The target, a nuclear transport factor 2 family protein from a Chloroflexota bacterium, offers a chemically mixed site. Greasy side chains (leucine, phenylalanine and tyrosine) lie among arginines, lysines and acidic residues, so a binder must cover nonpolar surface without stranding a charge. Every structure here is computed, and every statement about binding is inferred from those structures, not measured.

Target sequence: MPMMTVRGRVQGTRTARASEGVAMSEHPNVALVRRGYEAFANGDAETLAELIAEDAVWHVGGRNLFTDTYRGREAIFTYFRKLRDFTNETIAVEVHDVLANDEHAVALVHMTGRRARNELDSLATTSFHMRDGRVTEAWTFHENQYAADEFFSYRKHSQDRMP

The starting minibinder, 88 residues long, is the first lead: MANEKLSPEERKEAIEELQEMLEDPDPEDVEAIRAALFFFKENPEPALLDLLAMDKDEFVKKYNVPEERKSDIQDRAEDILVERGIIN

Co-folded model of the target and the binder:
């Protein structure tokens, strides 16, 4: 204990204390993304405006009514509102995990929702580009995009003929 | 499944047909016809998604609709729009 390690490592006590708890528990962008999902769940547009860059871009893939590239915070918030309206306020996102570094974040999520007799029940991954503590771009990838496309394209004319 | 806009002519025809239906409506459909009409009047260039994801808050407030009836009214409005050939 005394001679070899401790004496050479007196400067290292700062490093040991720094690594013990705070810096290693969670990247700030993890907390930011989790807070964003909370704000989405609560319809908290003020918090979402703090976390999403004014010129952010949301890429919504697939071949459904929501498929588009939403440019700018206002278009993105309109997209979020339409998700809630389309699902009669039942759209929900359960966050299983969030991984992040300075430039990127990835959320592993479970998305659910209902419209009439149809249900969305999908595992999904959302990727985020991060800059200066804000989301600047996002992509969502459903585990089963065909099922997601079917749900988000729901129309009442005939369900027997949908692929 | 593109989110295509209705043309101004299609919108105008939809409004006229919905207004005509309100002149002698099936009483069970009055709220659904009003919901559809309200939506078309509030949107000069509606896309299909806008119709299917209609913002119900303004309609609910205007017509004093109970919260629990929003989904049923939307469902019936969509049925009417399909039955009349206004949307496919």
């Amino acid at each position: 204990m005394p001679m070899m390690t401790v004496r050479g490592r007196v400067q290292g006590t700062r490093t040991a204390r720094a690594s013990e708890g705070v810096a290693m528990s969670e990247h700030p962008n993890v907390a930011l993304v989790r807070r964003g999902y909370e704000a989405f769940a609560n319809g908290d547009a003020e918090t979402l405006a703090e976390l999403i860059a004014e010129d952010a871009v949301w890429h919504v893939g697939g071949r459904n009514l929501f498929t588009d590239t939403y440019r700018g915070r206002e278009a993105i918030f309109t997209y979020f509102r339409k998700l809630r309206d389309f699902t009669n306020e039942t759209i929900a996102v359960e966050v299983h995990d969030v991984l992040a570094n300075d430039e990127h974040a990835v959320a592993l999520v479970h998305m659910t929702g209902r419209r009439a007799r149809n249900e969305l029940d999908s595992l999904a991954t959302t990727s985020f580009h991060m800059r200066d503590g804000r989301v600047t771009e996002a992509w969502t990838f459903h585990e089963n995009q065909y099922a997601a496309d079917e749900f988000f394209s729901y129309r009442k004319h005939s369900q027997d003929r949908m692929p | 499944m593109a989110n295509e806009k209705l043309s101004p002519e299609e919108r105008k025809e939809a409004i006229e047909e919905l207004q005509e239906m309100l002149e002698d409506p099936d009483p069970e459909d009055v709220e659904a016809i009003r919901a559809a009409l309200f939506f078309f009047k509030e949107n000069p260039e509606p896309a299909l998604l806008d119709l299917l994801a209609m913002d119900k808050d303004e309609f609910v407030k205007k017509y004093n609709v109970p919260e629990e009836r929003k989904s049923d009214i939307q469902d019936r409005a969509e049925d009417i729009l399909v039955e009349r050939g206004i949307i496919n």

All mutations are in the binder, and each variant is built on and compared with the current lead.

What does Asn3Glu + Glu78Asp do? Predicted binding is greatly reduced, and the variant has no reliable docked position. Asn3, in the binder's opening loop, only grazed target Leu65, whereas Glu78 in helix 5 formed a salt bridge with target Arg115. Aspartate keeps the charge but is one carbon shorter and may not reach, although the new acid at position 3 could also contribute.

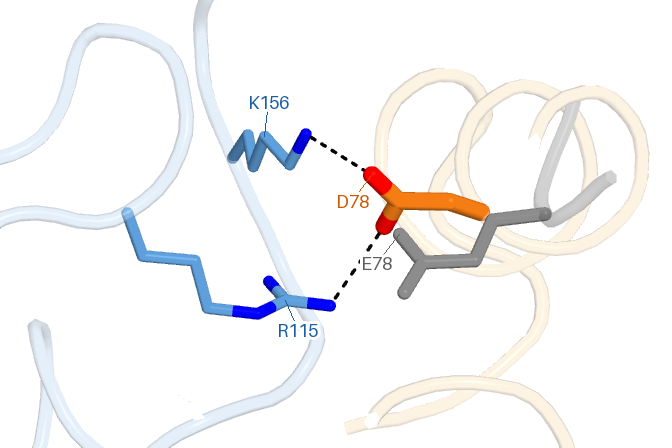
Glu78Asp beside target Arg115 and Lys156, with the old side chain gray, the new one orange and target residues blue. Dashes in these pictures mark polar contacts in a single prediction; the description keeps to bonds found in a majority of the models.

How does Asp50Gly + Ala53Arg, both in helix 3, fare? Predicted affinity decreases sharply, with no dependable model of the complex. Asp50 paired with target Lys82, and Ala53 rested against that lysine and target Phe86. Glycine removes the salt bridge and tends to loosen helices, while arginine brings bulk and positive charge toward the lysine; either could be responsible.

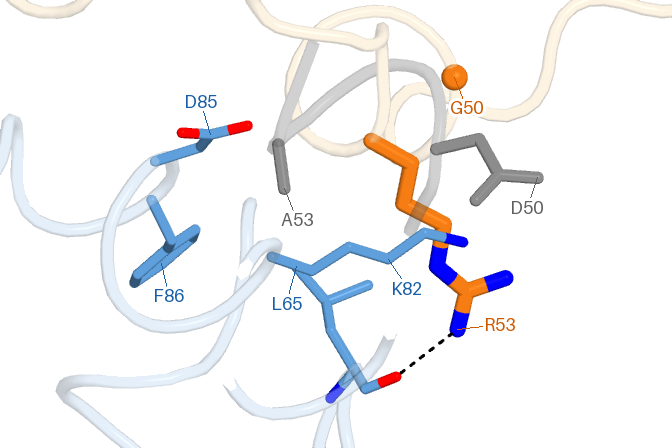
Ala53Arg and Asp50Gly with target Leu65, Lys82, Asp85 and Phe86.

What follows from Met1Tyr + Ala53Leu + Asp79Gly? Predicted binding is much reduced, and the binder's placement becomes uncertain. Met1 hardly met the target, but Asp79 in helix 5 made a salt bridge with target Lys156, which glycine cannot do. Leucine may also overfill the space that Ala53 occupied by target Phe86.

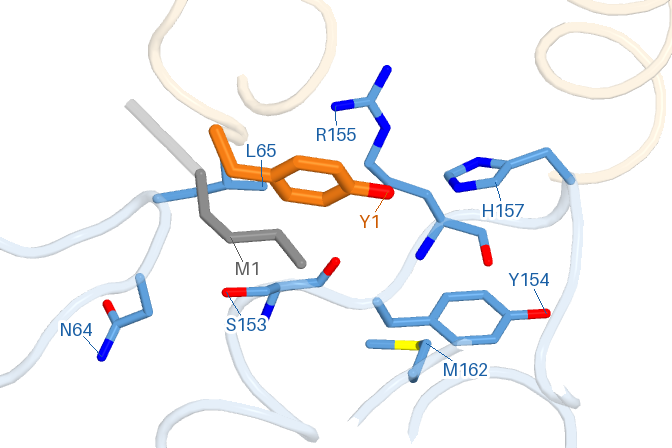
Met1Tyr, laid onto the earlier design's pose, near target Asn64, Leu65 and Tyr154.

How does Leu48Ile + Asp55Pro compare? Predicted affinity increases greatly, and this variant becomes the current lead. In helix 3, Leu48 lay against target Leu65, while Ile48 meets target Tyr154 instead. In the following loop, Asp55 sat near the like charge of target Asp85; proline packs against that residue, plausibly relieving repulsion and stiffening the loop. Binder Asp75 also gains a salt bridge and a hydrogen bond with target Arg155, whose backbone now bonds to binder Glu78. Neither mutation can be credited alone.

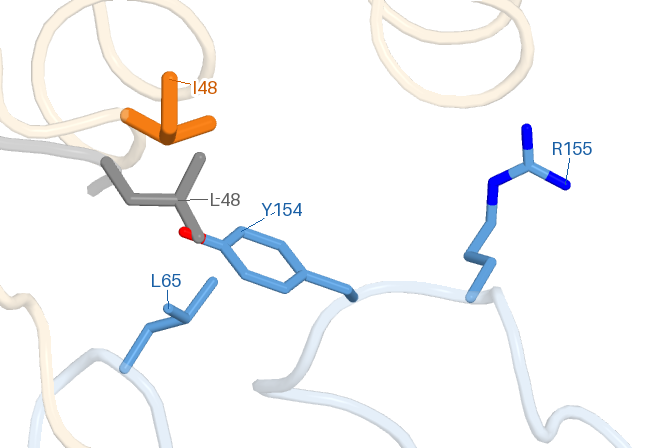
Leu48Ile with target Leu65, Tyr154 and Arg155.

What is the effect of Pro55Ala + Glu78Arg? Predicted binding is strongly reduced, and no trustworthy pose emerges. Glu78 was bridging target Arg115 and Arg155, so arginine here would probably turn attraction into repulsion. Alanine also gives up the proline ring that lay against target Asp85.

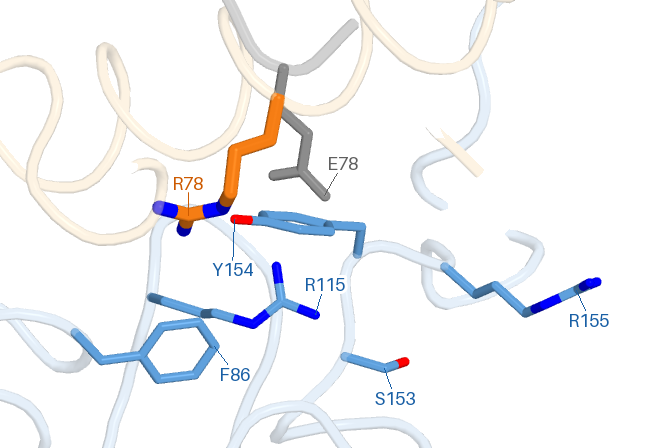
Glu78Arg with target Arg115, Tyr154 and Arg155.

Where does Asn3Tyr + Leu49Val leave the design? Predicted affinity decreases by a wide margin. Tyr3 settles against target Leu65, which asparagine only brushed. Leu49 in helix 3 reached target Leu65, Phe66 and Phe86, but the shorter valine keeps only Leu65. These contacts do not settle whether the lost packing, the bulky tyrosine or their combination is responsible.

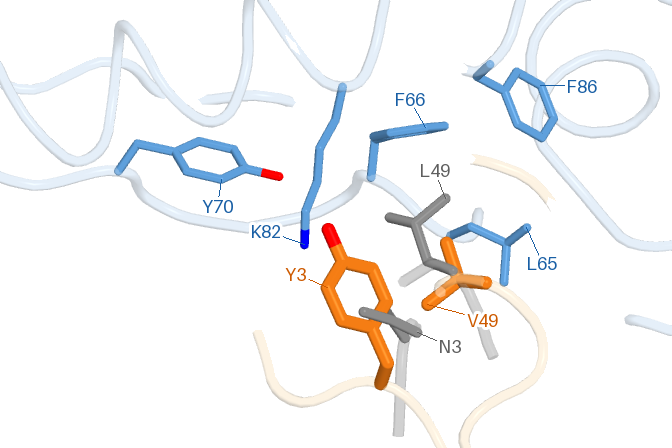
Leu49Val and Asn3Tyr with target Leu65, Phe66 and Phe86.

What happens with Asn3Pro + Pro55Asp? Predicted binding is greatly reduced, and the complex cannot be modelled with confidence. Restoring Asp55 trades packing on target Asp85 for a likely repulsion between acids. Proline at position 3 replaces a residue that scarcely touched target Leu65, but it could restrict the opening loop.

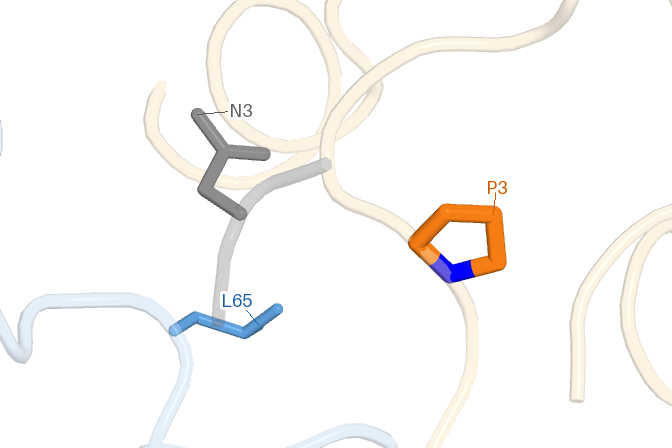
Asn3Pro, laid onto the earlier design's pose, beside target Leu65.

What about Leu52Ala + Val82Glu? The result is a large decrease in predicted affinity. Leu52 in helix 3 spanned target Phe86 and Tyr154; alanine keeps Phe86 and bonds through its backbone to target Arg115, but loses the tyrosine. Binder Val82 in helix 5 packed on target Lys156, whereas glutamate pairs with target Arg155. Nearby contacts shift too: binder Leu49 leaves target Phe86, and binder Asp75 loses its hold on target Ala116 and its backbone bond to Arg155. The new polar contacts apparently do not repay these losses.

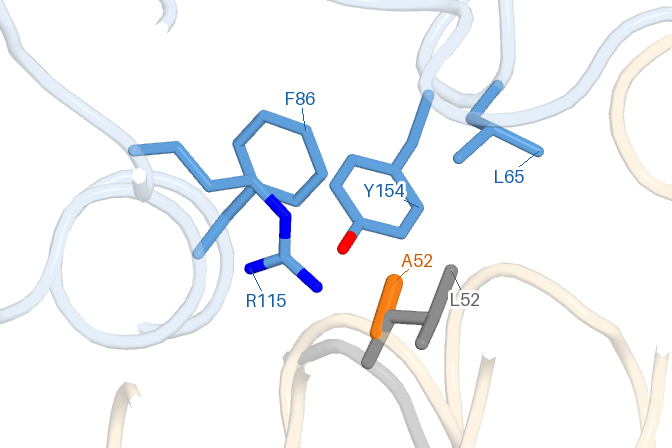
Leu52Ala with target Leu65, Phe86, Arg115 and Tyr154.

How does the design respond to Ala53Val + Lys56Val? Predicted binding is much reduced, leaving no credible docking. Lys56 in helix 4 formed a salt bridge with target Glu89, which valine cannot replace. At position 53, even valine's modest branching may crowd target Lys82 and Phe86.

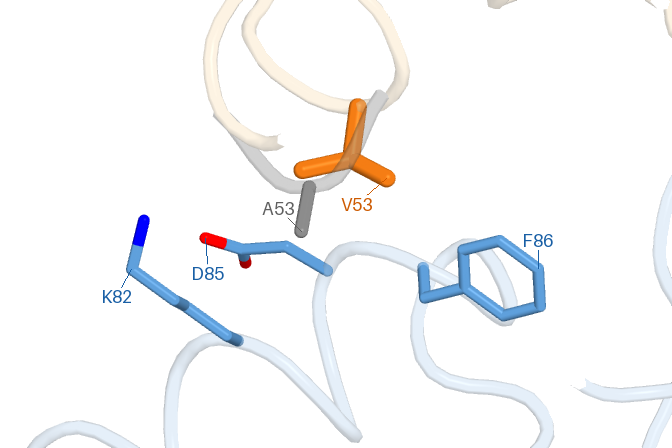
Ala53Val with target Lys82, Asp85 and Phe86.

What comes of Ala2Leu + Ala36Leu + Leu49Val? Predicted binding is improved, and this variant takes over as the current lead. Ala2 barely reached the target, but Leu2 packs on target Asn64 and Leu65. Position 36, in helix 2, makes no lasting contact before or after. Val49 again keeps target Leu65 and gives up both phenylalanines, but now its backbone hydrogen-bonds to target Tyr154; binder Val82 meanwhile leaves target Lys156. Since Leu49Val also appeared in a much weaker predicted binder, its value seems to depend on the accompanying mutations.

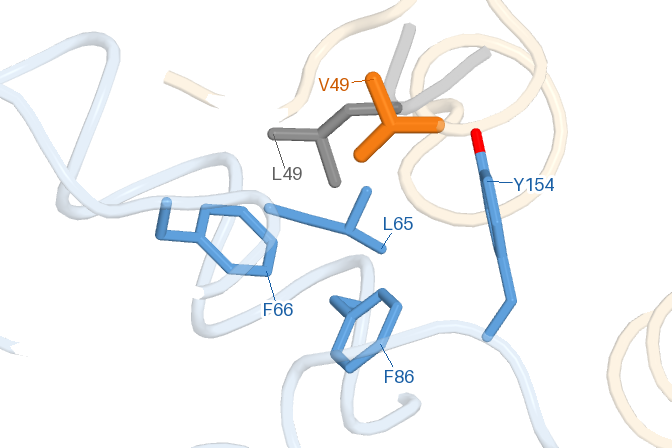
Leu49Val with target Leu65, Phe66, Phe86 and Tyr154.

What does Glu78Ile + Arg84Met, both in helix 5, bring? Predicted affinity decreases steeply, and no convincing pose remains. Binder Arg84 had no persistent target contact, so suspicion falls mainly on position 78. Isoleucine can reproduce neither the salt bridges to target Arg115 and Arg155 nor the hydrogen bond to the Arg155 backbone.

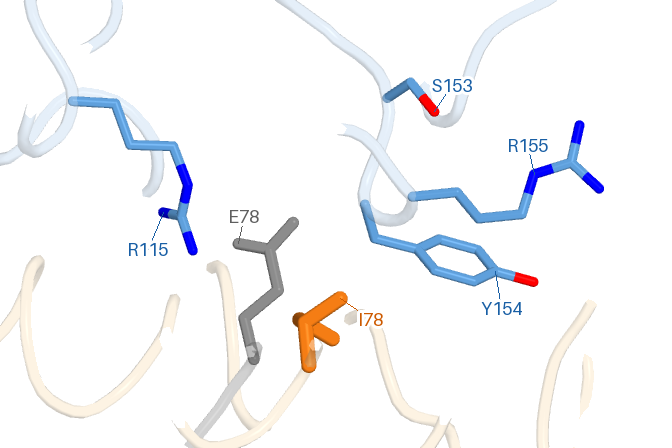
Glu78Ile with target Arg115, Tyr154 and Arg155.

How does Val49Ile + Lys70Pro + Glu78Lys turn out? Predicted binding is heavily reduced, with the docking unresolved. Lys78 would face the two target arginines that glutamate attracted. Binder Lys70 hydrogen-bonded to target Asn88 and the backbone of target Asp85; proline cannot do so and may distort helix 5. Any effect of the slightly larger Ile49 by target Leu65 is hidden among these changes.

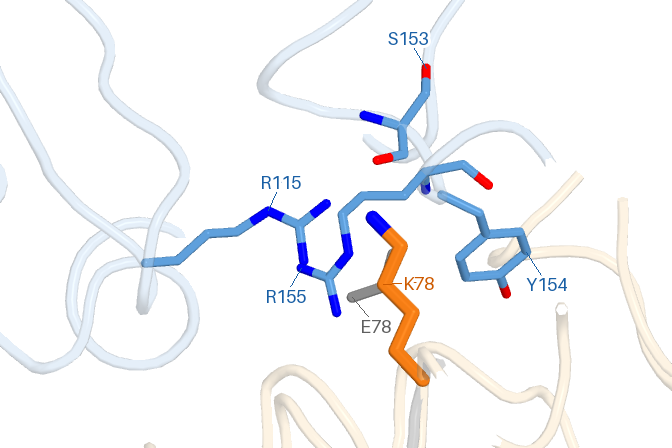
Glu78Lys, laid onto the earlier design's pose, with target Arg115, Tyr154 and Arg155.

What results from Val49Asp + Asp79Glu? Predicted affinity decreases greatly, and the model offers no firm placement. Aspartate puts a charge where Val49 lay against target Leu65, probably a costly place to shed water. Asp79 was pairing with target Arg117 and Arg155, and the longer glutamate may fit them less well despite its matching charge.

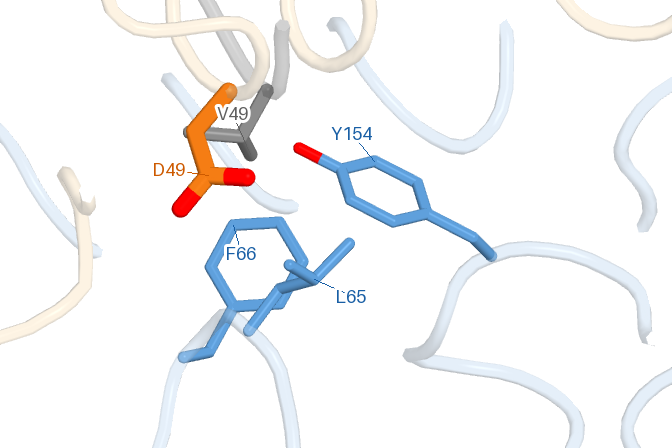
Val49Asp, laid onto the earlier design's pose, with target Leu65, Phe66 and Tyr154.

Where does Ala53Trp + Val82Ala stand? Predicted binding is far below the current lead's, again without a reliable pose. Tryptophan probably cannot fit where alanine nestled against target Lys82 and Phe86. Binder Val82 had packing and a backbone hydrogen bond with target His157, and alanine would offer less surface there.

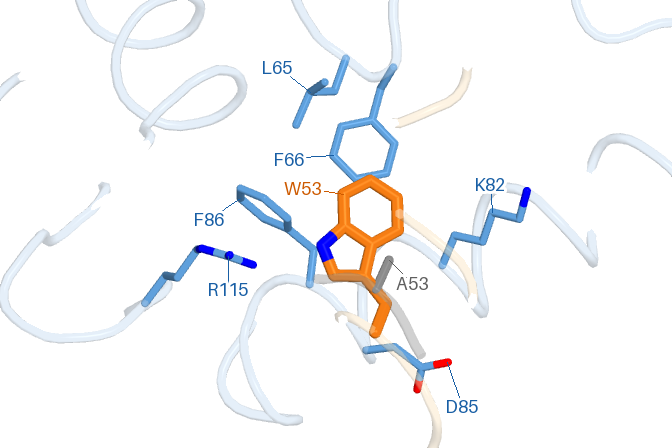
Ala53Trp with target Lys82, Asp85, Phe86 and Arg115.

What does Asn3Gly + Glu4Thr do in the opening loop? Predicted affinity increases, making this variant the current lead. Asn3 had been hydrogen-bonding to the backbone of target Leu65, while Gly3 only skims target Leu65 and Tyr154. Position 4 has no stable contact in either form. Binder Leu2 shifts from target Asn64 to Phe66, and binder Lys70 loses its bond to the backbone of target Asp85. A more flexible loop may seat Leu2 better, but the contacts alone do not clearly explain the gain.

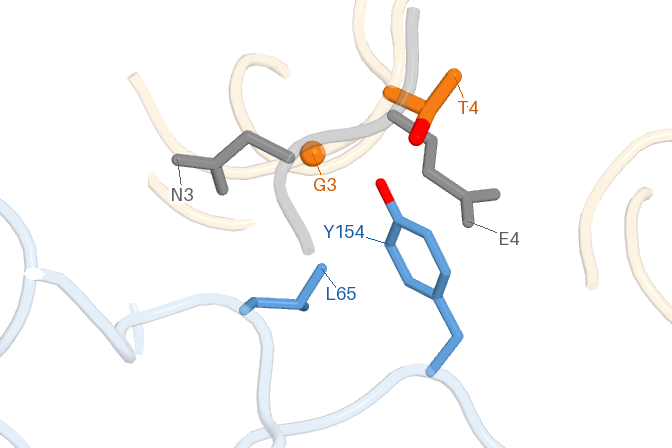
Asn3Gly and Glu4Thr near target Leu65 and Tyr154.

That variant is the best overall, with a confidently modelled interface and predicted binding greatly improved over the start. It carries Ala2Leu + Asn3Gly + Glu4Thr + Ala36Leu + Leu48Ile + Leu49Val + Asp55Pro.

Final sequence: MLGTKLSPEERKEAIEELQEMLEDPDPEDVEAIRALLFFFKENPEPAIVDLLAMPKDEFVKKYNVPEERKSDIQDRAEDILVERGIIN

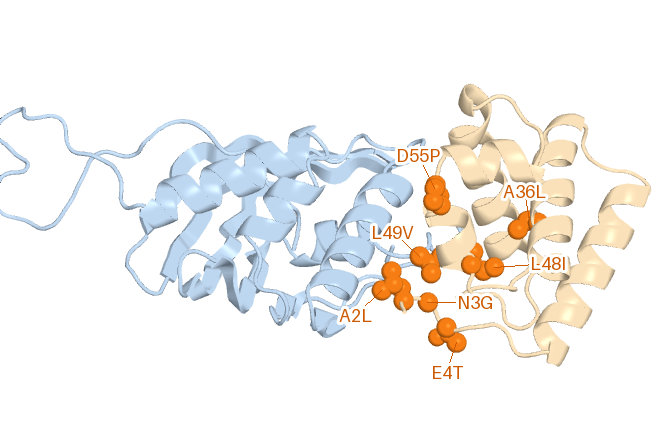
The final complex, with the target pale blue, the binder pale orange and side chains that differ from the start as orange spheres.

Because mutations always came in groups, the lessons for single positions are inferences. The predictions favor aliphatic binder side chains over the target's greasy surface: Leu2 on Phe66, Ile48 on Tyr154, Val49 on Leu65, and Leu52 across Phe86 and Tyr154. Binder position 53, against target Phe86, appears to need alanine's small size, since every variant with a larger residue there lost much predicted affinity. Proline at binder position 55 suits target Asp85, and glycine is the favored residue among those tried at position 3.

The predictions also favor matched charges. Binder Asp75, Glu78 and Asp79 engage the target's cluster of Arg115, Arg117 and Arg155, and no variant replacing Glu78 or Asp79 held up, even with the other acid. Binder Asp50 pairs with target Lys82, and binder Lys56 with target Glu89. On this computed evidence, avoid bulk at position 53, charge at 49, an acid at 55, trimming Leu52, and any shortening, neutralizing or charge reversal of Glu78.